The binder, a nanobody, covered a surface of strands and adjoining loops on a cupredoxin-like domain-containing protein from Actinomycetes. There, a loop of glycines and methionines lay beside small nonpolar side chains, with polar and charged residues nearby.

Target sequence: MALELAGSPWAASRVAQTVGFSGAPADVAAATVVGGQQMAVITARTGSYSPENVQVRSGVPTTLVVQSVGAQGCVRSFVIRGEQKVLPVHGETRVELGVLQPGRLDYACGMGMYTGVITIV

Starting nanobody: QVQLQESGGGSVQAGGSLTLSCAASGYTSGLILMGWFRQAPGKENEGVAAIWADGGFTTYADSVKGRFTISRDNAKDTVYLRMNSLKPEDTAIYYCASRIYNPATGRSELYWGQGTQVTVSS

Predicted starting complex, target first:
């Protein structure tokens, strides 16, 4: 919200709520299933993880691939399911998620400045 | 509306201790983490410590590791920052912050309080 943007030292970069749509669909382009294996891809850059919402199928063995592209700062402390992975400045980090149940899986940098979600359907 | 209320700030001599607390209200679900950020005069904001709702994972800035401890009470609506071995460079306004998932937008949002002053004199 605009008020949160005004009162937050970090709000200028990350918070939006669009008029007329209250539940954004997940970005399905980041996940693929080949031969019974699912791969979801996100990109870590200084100041962001993208896409911020990734849809994956439940019931399929799933790997999250984090591609680092000039990643500096908080984003390198990648936290998912209570475990930290230290990301490189450039390169790829694979996180084995296993077979997922329907729901939501949040990830963030260690201090919580940048976040994303995996929507599991 | 999510509200965060800090308390526990004050003045101490170097080597002393303070405990900050932060009470959260105004949400029903979706808490991802709570934590503390600080801003010293003329400096950028920095993250100090965070505690995750799922599993209780904690993280700390390198500058405070071994001196500060973040914890969350059993009610899960209050976090504490126990600050030991305080140094003059710890002088700052300390802000409580929380990340809360908003199902309407499909994103998490960052909320924070008004801040509490900590002053460490030599």

Numbering is sequential along each chain and follows no antibody scheme. The nanobody's binding loops (CDR1 to CDR3) and framework together met the target's Gly110–Met113 loop, while CDR2 also reached target Val79. All structures and binding outcomes were computed, not measured. Each variant was built on, and compared with, the best design so far, called the incumbent.

## Variant 1: Phe57Leu

Carrying Phe57Leu, the nanobody was predicted to bind more readily. In CDR2, phenylalanine had rested against target Val79, Gly82 and Gln84, whereas leucine kept only Val79. The pose shifted, bringing binder Trp52 against target Gly110 and letting binder Thr59 hydrogen-bond to that glycine's backbone. The smaller side chain may have helped CDR2 settle. This variant became the incumbent.

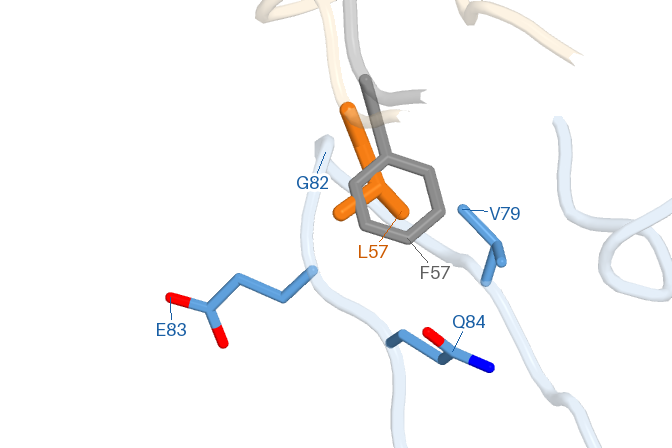
Phe57Leu is shown with the old side chain in gray, the new in orange, and target Val79, Gly82, Glu83 and Gln84 in blue. Throughout, dashed lines are the polar contacts of just the one model drawn; the discussion ignores those that don't recur across predictions.

## Variant 2: Leu57Ala

With Leu57Ala, the modelled grip was far worse. No reliable pose emerged, so the new contacts were unknown, but alanine was probably too short to cover target Val79. Leucine stayed.

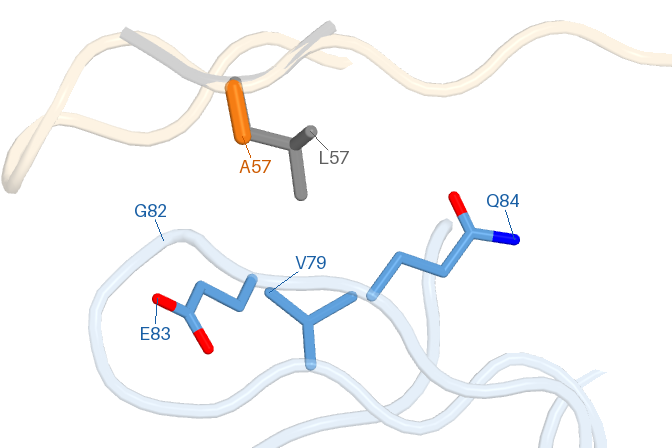
Leu57Ala is shown beside target Val79, Gly82, Glu83 and Gln84.

## Variant 3: Thr59Val

For Thr59Val, the prediction was that binding held about level. Valine, similar in shape to threonine but lacking its hydroxyl, kept this CDR2 position against target Gly110 and lost the backbone hydrogen bond. That bond therefore seemed dispensable, although the pose also moved. The incumbent kept threonine.

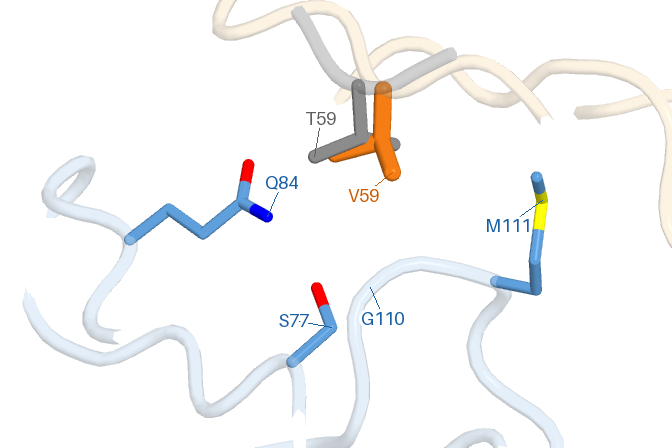
Thr59Val appears with target Ser77, Gln84, Gly110 and Met111.

## Variant 4: Arg99Phe

Arg99Phe rendered the nanobody a far weaker predicted binder. From CDR3, arginine had hydrogen-bonded to the backbone of target Gly112 and Met113 and leaned on Thr115. A phenyl ring cannot make those bonds, which may explain why the variant could not be placed with confidence. Arginine was retained.

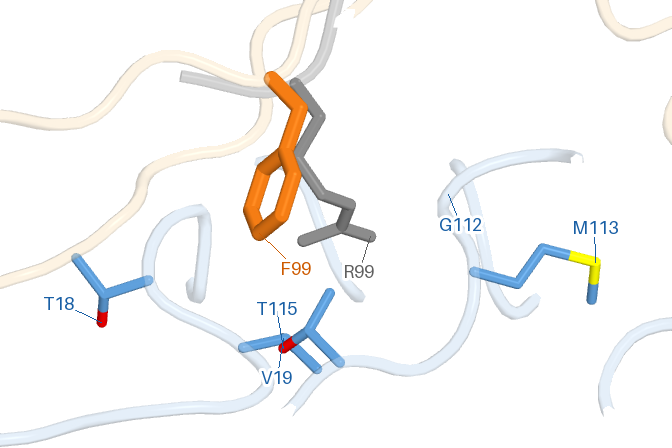
Arg99Phe is drawn with target residues including Gly112, Met113 and Thr115.

## Variant 5: Trp52Phe

Following Trp52Phe, the complex showed improved computed binding. In a shifted pose, the smaller CDR2 ring still met target Val79 and Gly110, but gave up contact with Ala108 and a hydrogen bond to the Gly110 backbone. Those losses did not explain the gain; perhaps phenylalanine fitted this surface more easily. It was carried forward.

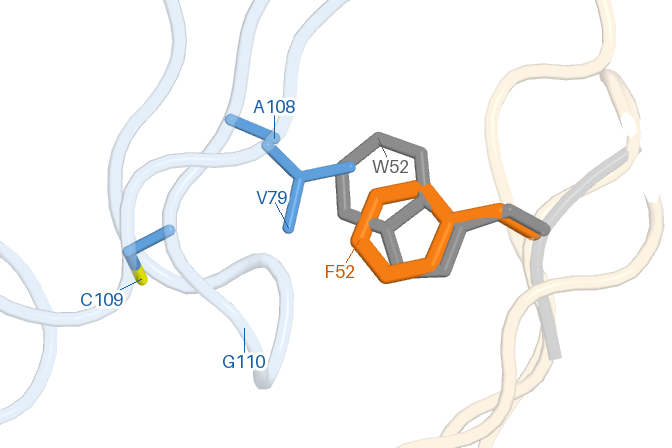
Trp52Phe is shown beside target Val79, Ala108, Cys109 and Gly110.

## Variant 6: Leu57Tyr

Leu57Tyr sent predicted affinity down. In the current incumbent, leucine reached target Val79, Gly82 and Gln84. Tyrosine kept these contacts and added a hydrogen bond to Gln84, yet did not displace leucine. Together with the phenylalanine and alanine results, this suggested that the site preferred a medium-sized aliphatic side chain.

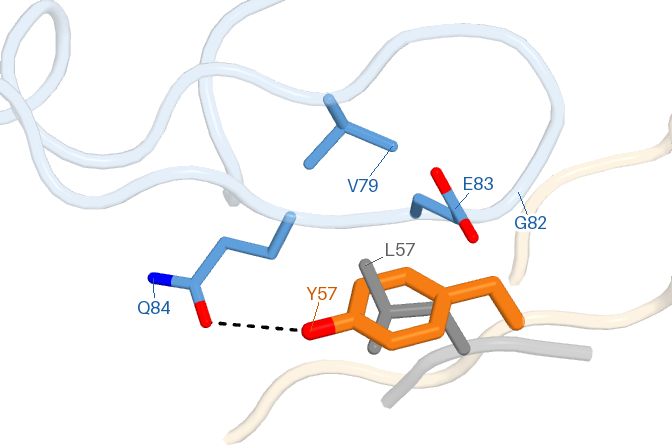
Leu57Tyr appears with target Val79, Gly82, Glu83 and Gln84.

## Variant 7: Gly106Arg

Bearing Gly106Arg, the nanobody was expected to bind much as before. This CDR3 position only grazed target Asn53 and Val117 with either residue, so the long, charged side chain apparently found no useful partner. Glycine stayed.

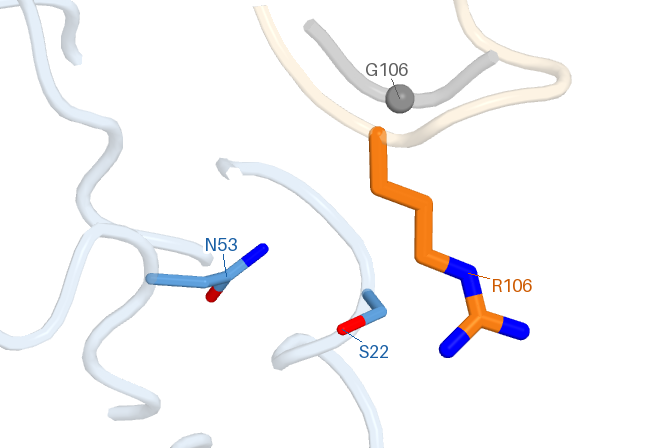
Gly106Arg is drawn with target Ser22 and Asn53.

## Variant 8: Leu110Trp

With Leu110Trp, the nanobody gripped the target less well in the model. This CDR3 leucine had lain against target Trp10, whereas tryptophan met target Gly112 and Met113. Binder Phe37 lost target Met111, and binder Arg99 lost its bond to the Met113 backbone, suggesting that the bulky ring disturbed its neighbours. The substitution was dropped.

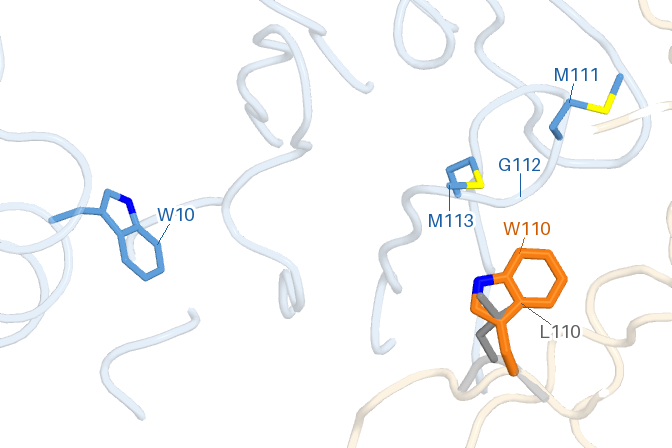
Leu110Trp is shown beside target Trp10, Met111, Gly112 and Met113.

## Variant 9: Ser29Asp and Leu33Val

For Ser29Asp and Leu33Val together, the predicted consequence was far better binding. In CDR1, position 29 had no persistent target contact before or after, and Val33 only brushed target Gly112, where leucine had packed. The pose shifted, and binder Arg107 gained a salt bridge to target Glu52. Better seating may have helped, but neither substitution could be credited alone. Both entered the incumbent.

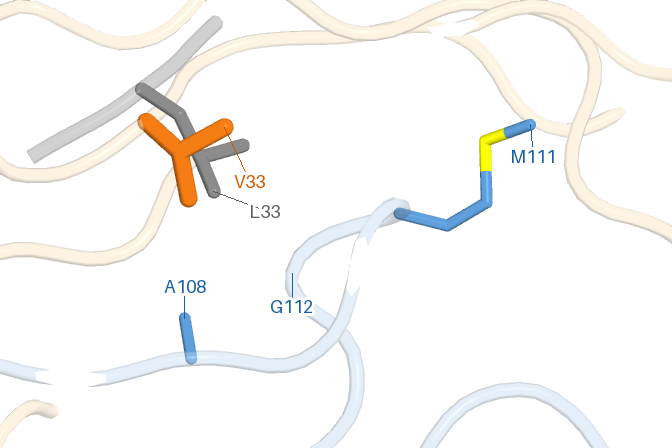
Leu33Val appears with target Ala108, Met111 and Gly112.

## Variant 10: Gly30Pro and Thr59Asn

Gly30Pro and Thr59Asn together made the nanobody a weaker predicted binder. Proline in CDR1, like glycine, merely skimmed target Arg104. Asn59 preserved the interactions with target Gly110 and added a hydrogen bond to Gln84. However, the pose moved, separating binder Phe37 from target Met111 and binder Leu57 from target Gly82. Either substitution could have been responsible, and neither was kept.

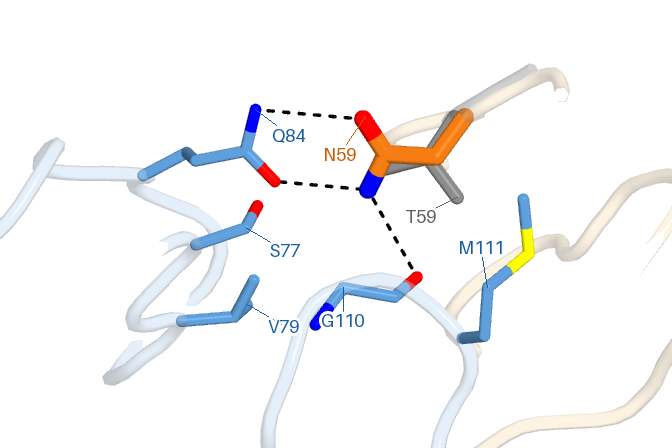
Thr59Asn is drawn with target residues including Gln84, Gly110 and Met111.

## Variant 11: Arg99Leu

Following Arg99Leu, modelled binding was severely impaired. Leucine still touched target Thr115 but could not hydrogen-bond to the Gly112 and Met113 backbone. As the pose shifted, binder Phe52 lost target Ala108, binder Trp112 lost target Met113, and binder Ser108 lost its bond to Thr115. Both nonpolar replacements thus pointed to a need for arginine's polar tip, and arginine stayed.

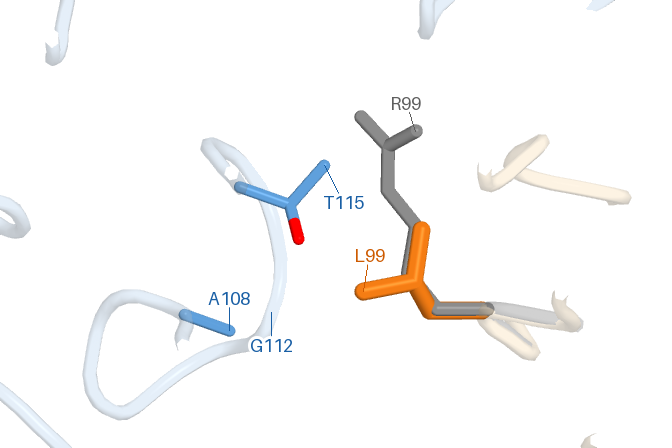
Arg99Leu is shown with target Ala108, Gly112 and Thr115, the old binder overlaid on the new pose.

## Variant 12: Phe52Trp

The reversion Phe52Trp lowered computed affinity. Both rings contacted target Val79, Ala108 and Gly110, and tryptophan restored the Gly110 backbone hydrogen bond. The pose shifted, though, and binder Ser108 lost its bond to target Thr115. Ring size again seemed to matter more than the added bond, and phenylalanine remained.

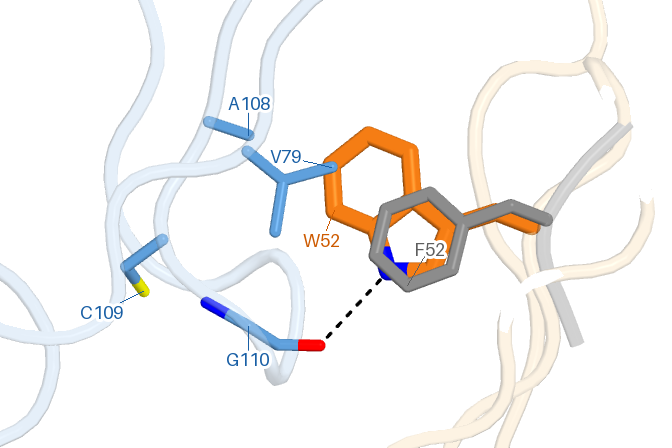
Phe52Trp appears with target Val79, Ala108, Cys109 and Gly110.

## Variant 13: Arg107Lys

Carrying Arg107Lys, the nanobody was predicted to bind about as readily as before. Lysine preserved the salt bridge from CDR3 to target Glu52 despite a shift in pose, suggesting that either positive side chain could serve. The incumbent kept arginine.

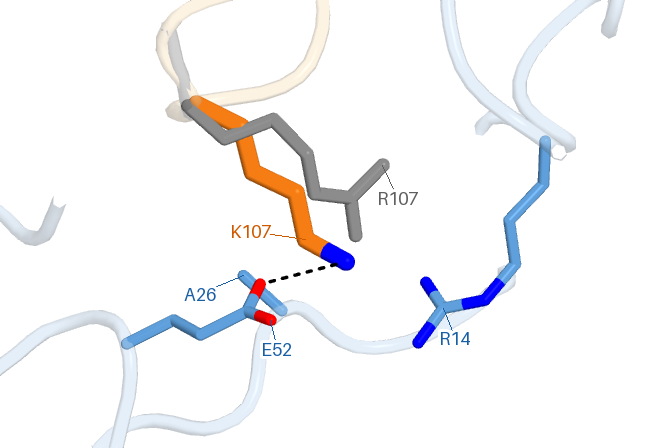
Arg107Lys is shown with target Arg14, Ala26 and Glu52, the old binder overlaid on the new pose.

## Variant 14: Asp29Lys and Val33Ala

With Asp29Lys and Val33Ala, the predicted grip was far worse. Position 29 still made no lasting target contact, and Ala33 lost valine's light touch on target Gly112. In the altered pose, binder Trp112 left target Met113 for Pro9, while binder Asn45 also met Pro9 and binder Tyr101 hydrogen-bonded to target Arg104. The charge reversal, the shorter side chain or both may have unsettled the fit. Neither substitution was kept.

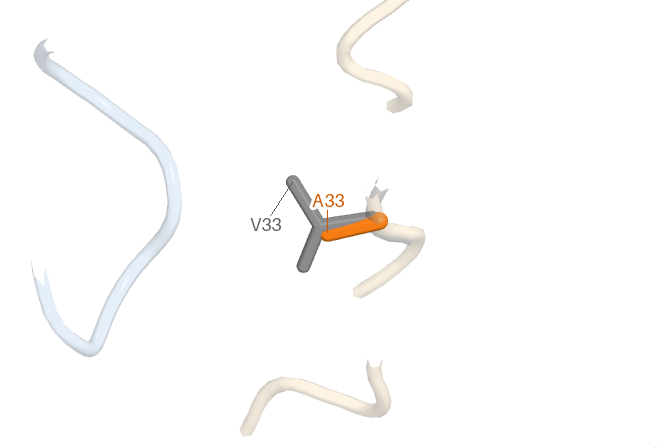
Val33Ala is shown with the old binder overlaid on the new pose and no target residue near enough to draw.

## Variant 15: Asp54Leu

For Asp54Leu, the computed result was weaker binding. This CDR2 aspartate had lightly touched target Arg81 and Gly82, whereas leucine pressed against Arg81 in a shifted pose. Losing a negative charge near that arginine may have cost more than the packing returned. Aspartate was retained.

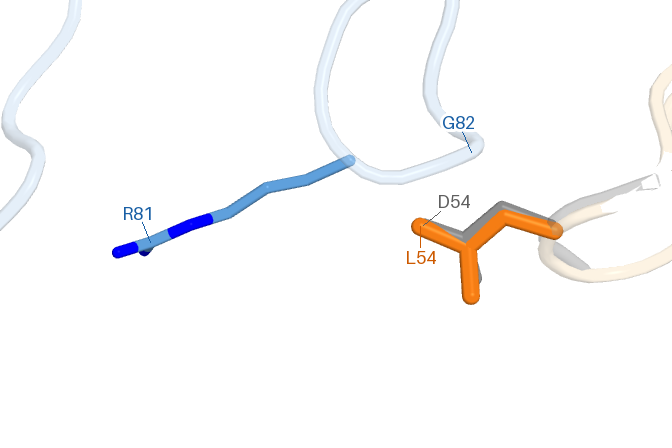
Asp54Leu is shown with target Arg81 and Gly82, the old binder overlaid on the new pose.

## The final design and the target's preferences

The best design was variant 9, which combined Ser29Asp, Leu33Val, Trp52Phe and Phe57Leu. Its interface was modelled with confidence, and its predicted binding was far better than the starting nanobody's.

Final nanobody: QVQLQESGGGSVQAGGSLTLSCAASGYTDGLIVMGWFRQAPGKENEGVAAIFADGGLTTYADSVKGRFTISRDNAKDTVYLRMNSLKPEDTAIYYCASRIYNPATGRSELYWGQGTQVTVSS

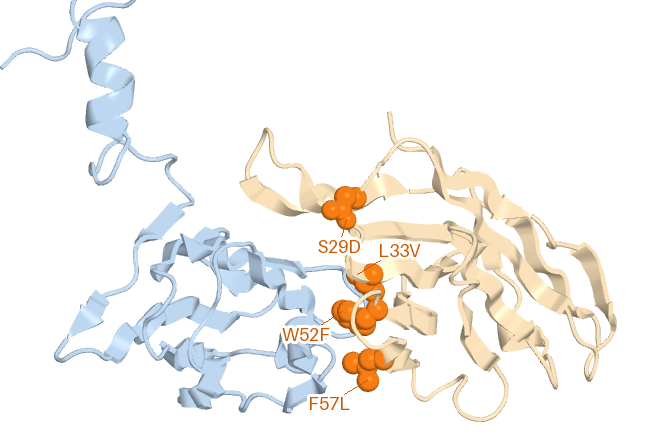
The whole final complex is shown with the target in pale blue, the binder in pale orange and side chains differing from the start as orange spheres.

The predictions favored a binder with arginine at 99, donating hydrogen bonds to the backbone of target Gly112 and Met113, while binder Phe37, Ala50 and Trp112 covered that loop's methionines. Around target Val79, they favored moderate nonpolar bulk: phenylalanine over tryptophan at binder position 52, and leucine at 57. In CDR1, Asp29 and Val33 were favored as a pair. Binder position 59 accepted threonine or valine, and 107 accepted arginine or lysine opposite target Glu52.

The predictions disfavored nonpolar replacements for binder Arg99 or Asp54, alanine or an aromatic ring at 57, and tryptophan at 110, as well as the pairs Pro30 with Asn59 and Lys29 with Ala33. An added hydrogen bond was no assurance of better predicted binding; side chains that fitted without disturbing their neighbours appeared to count for more.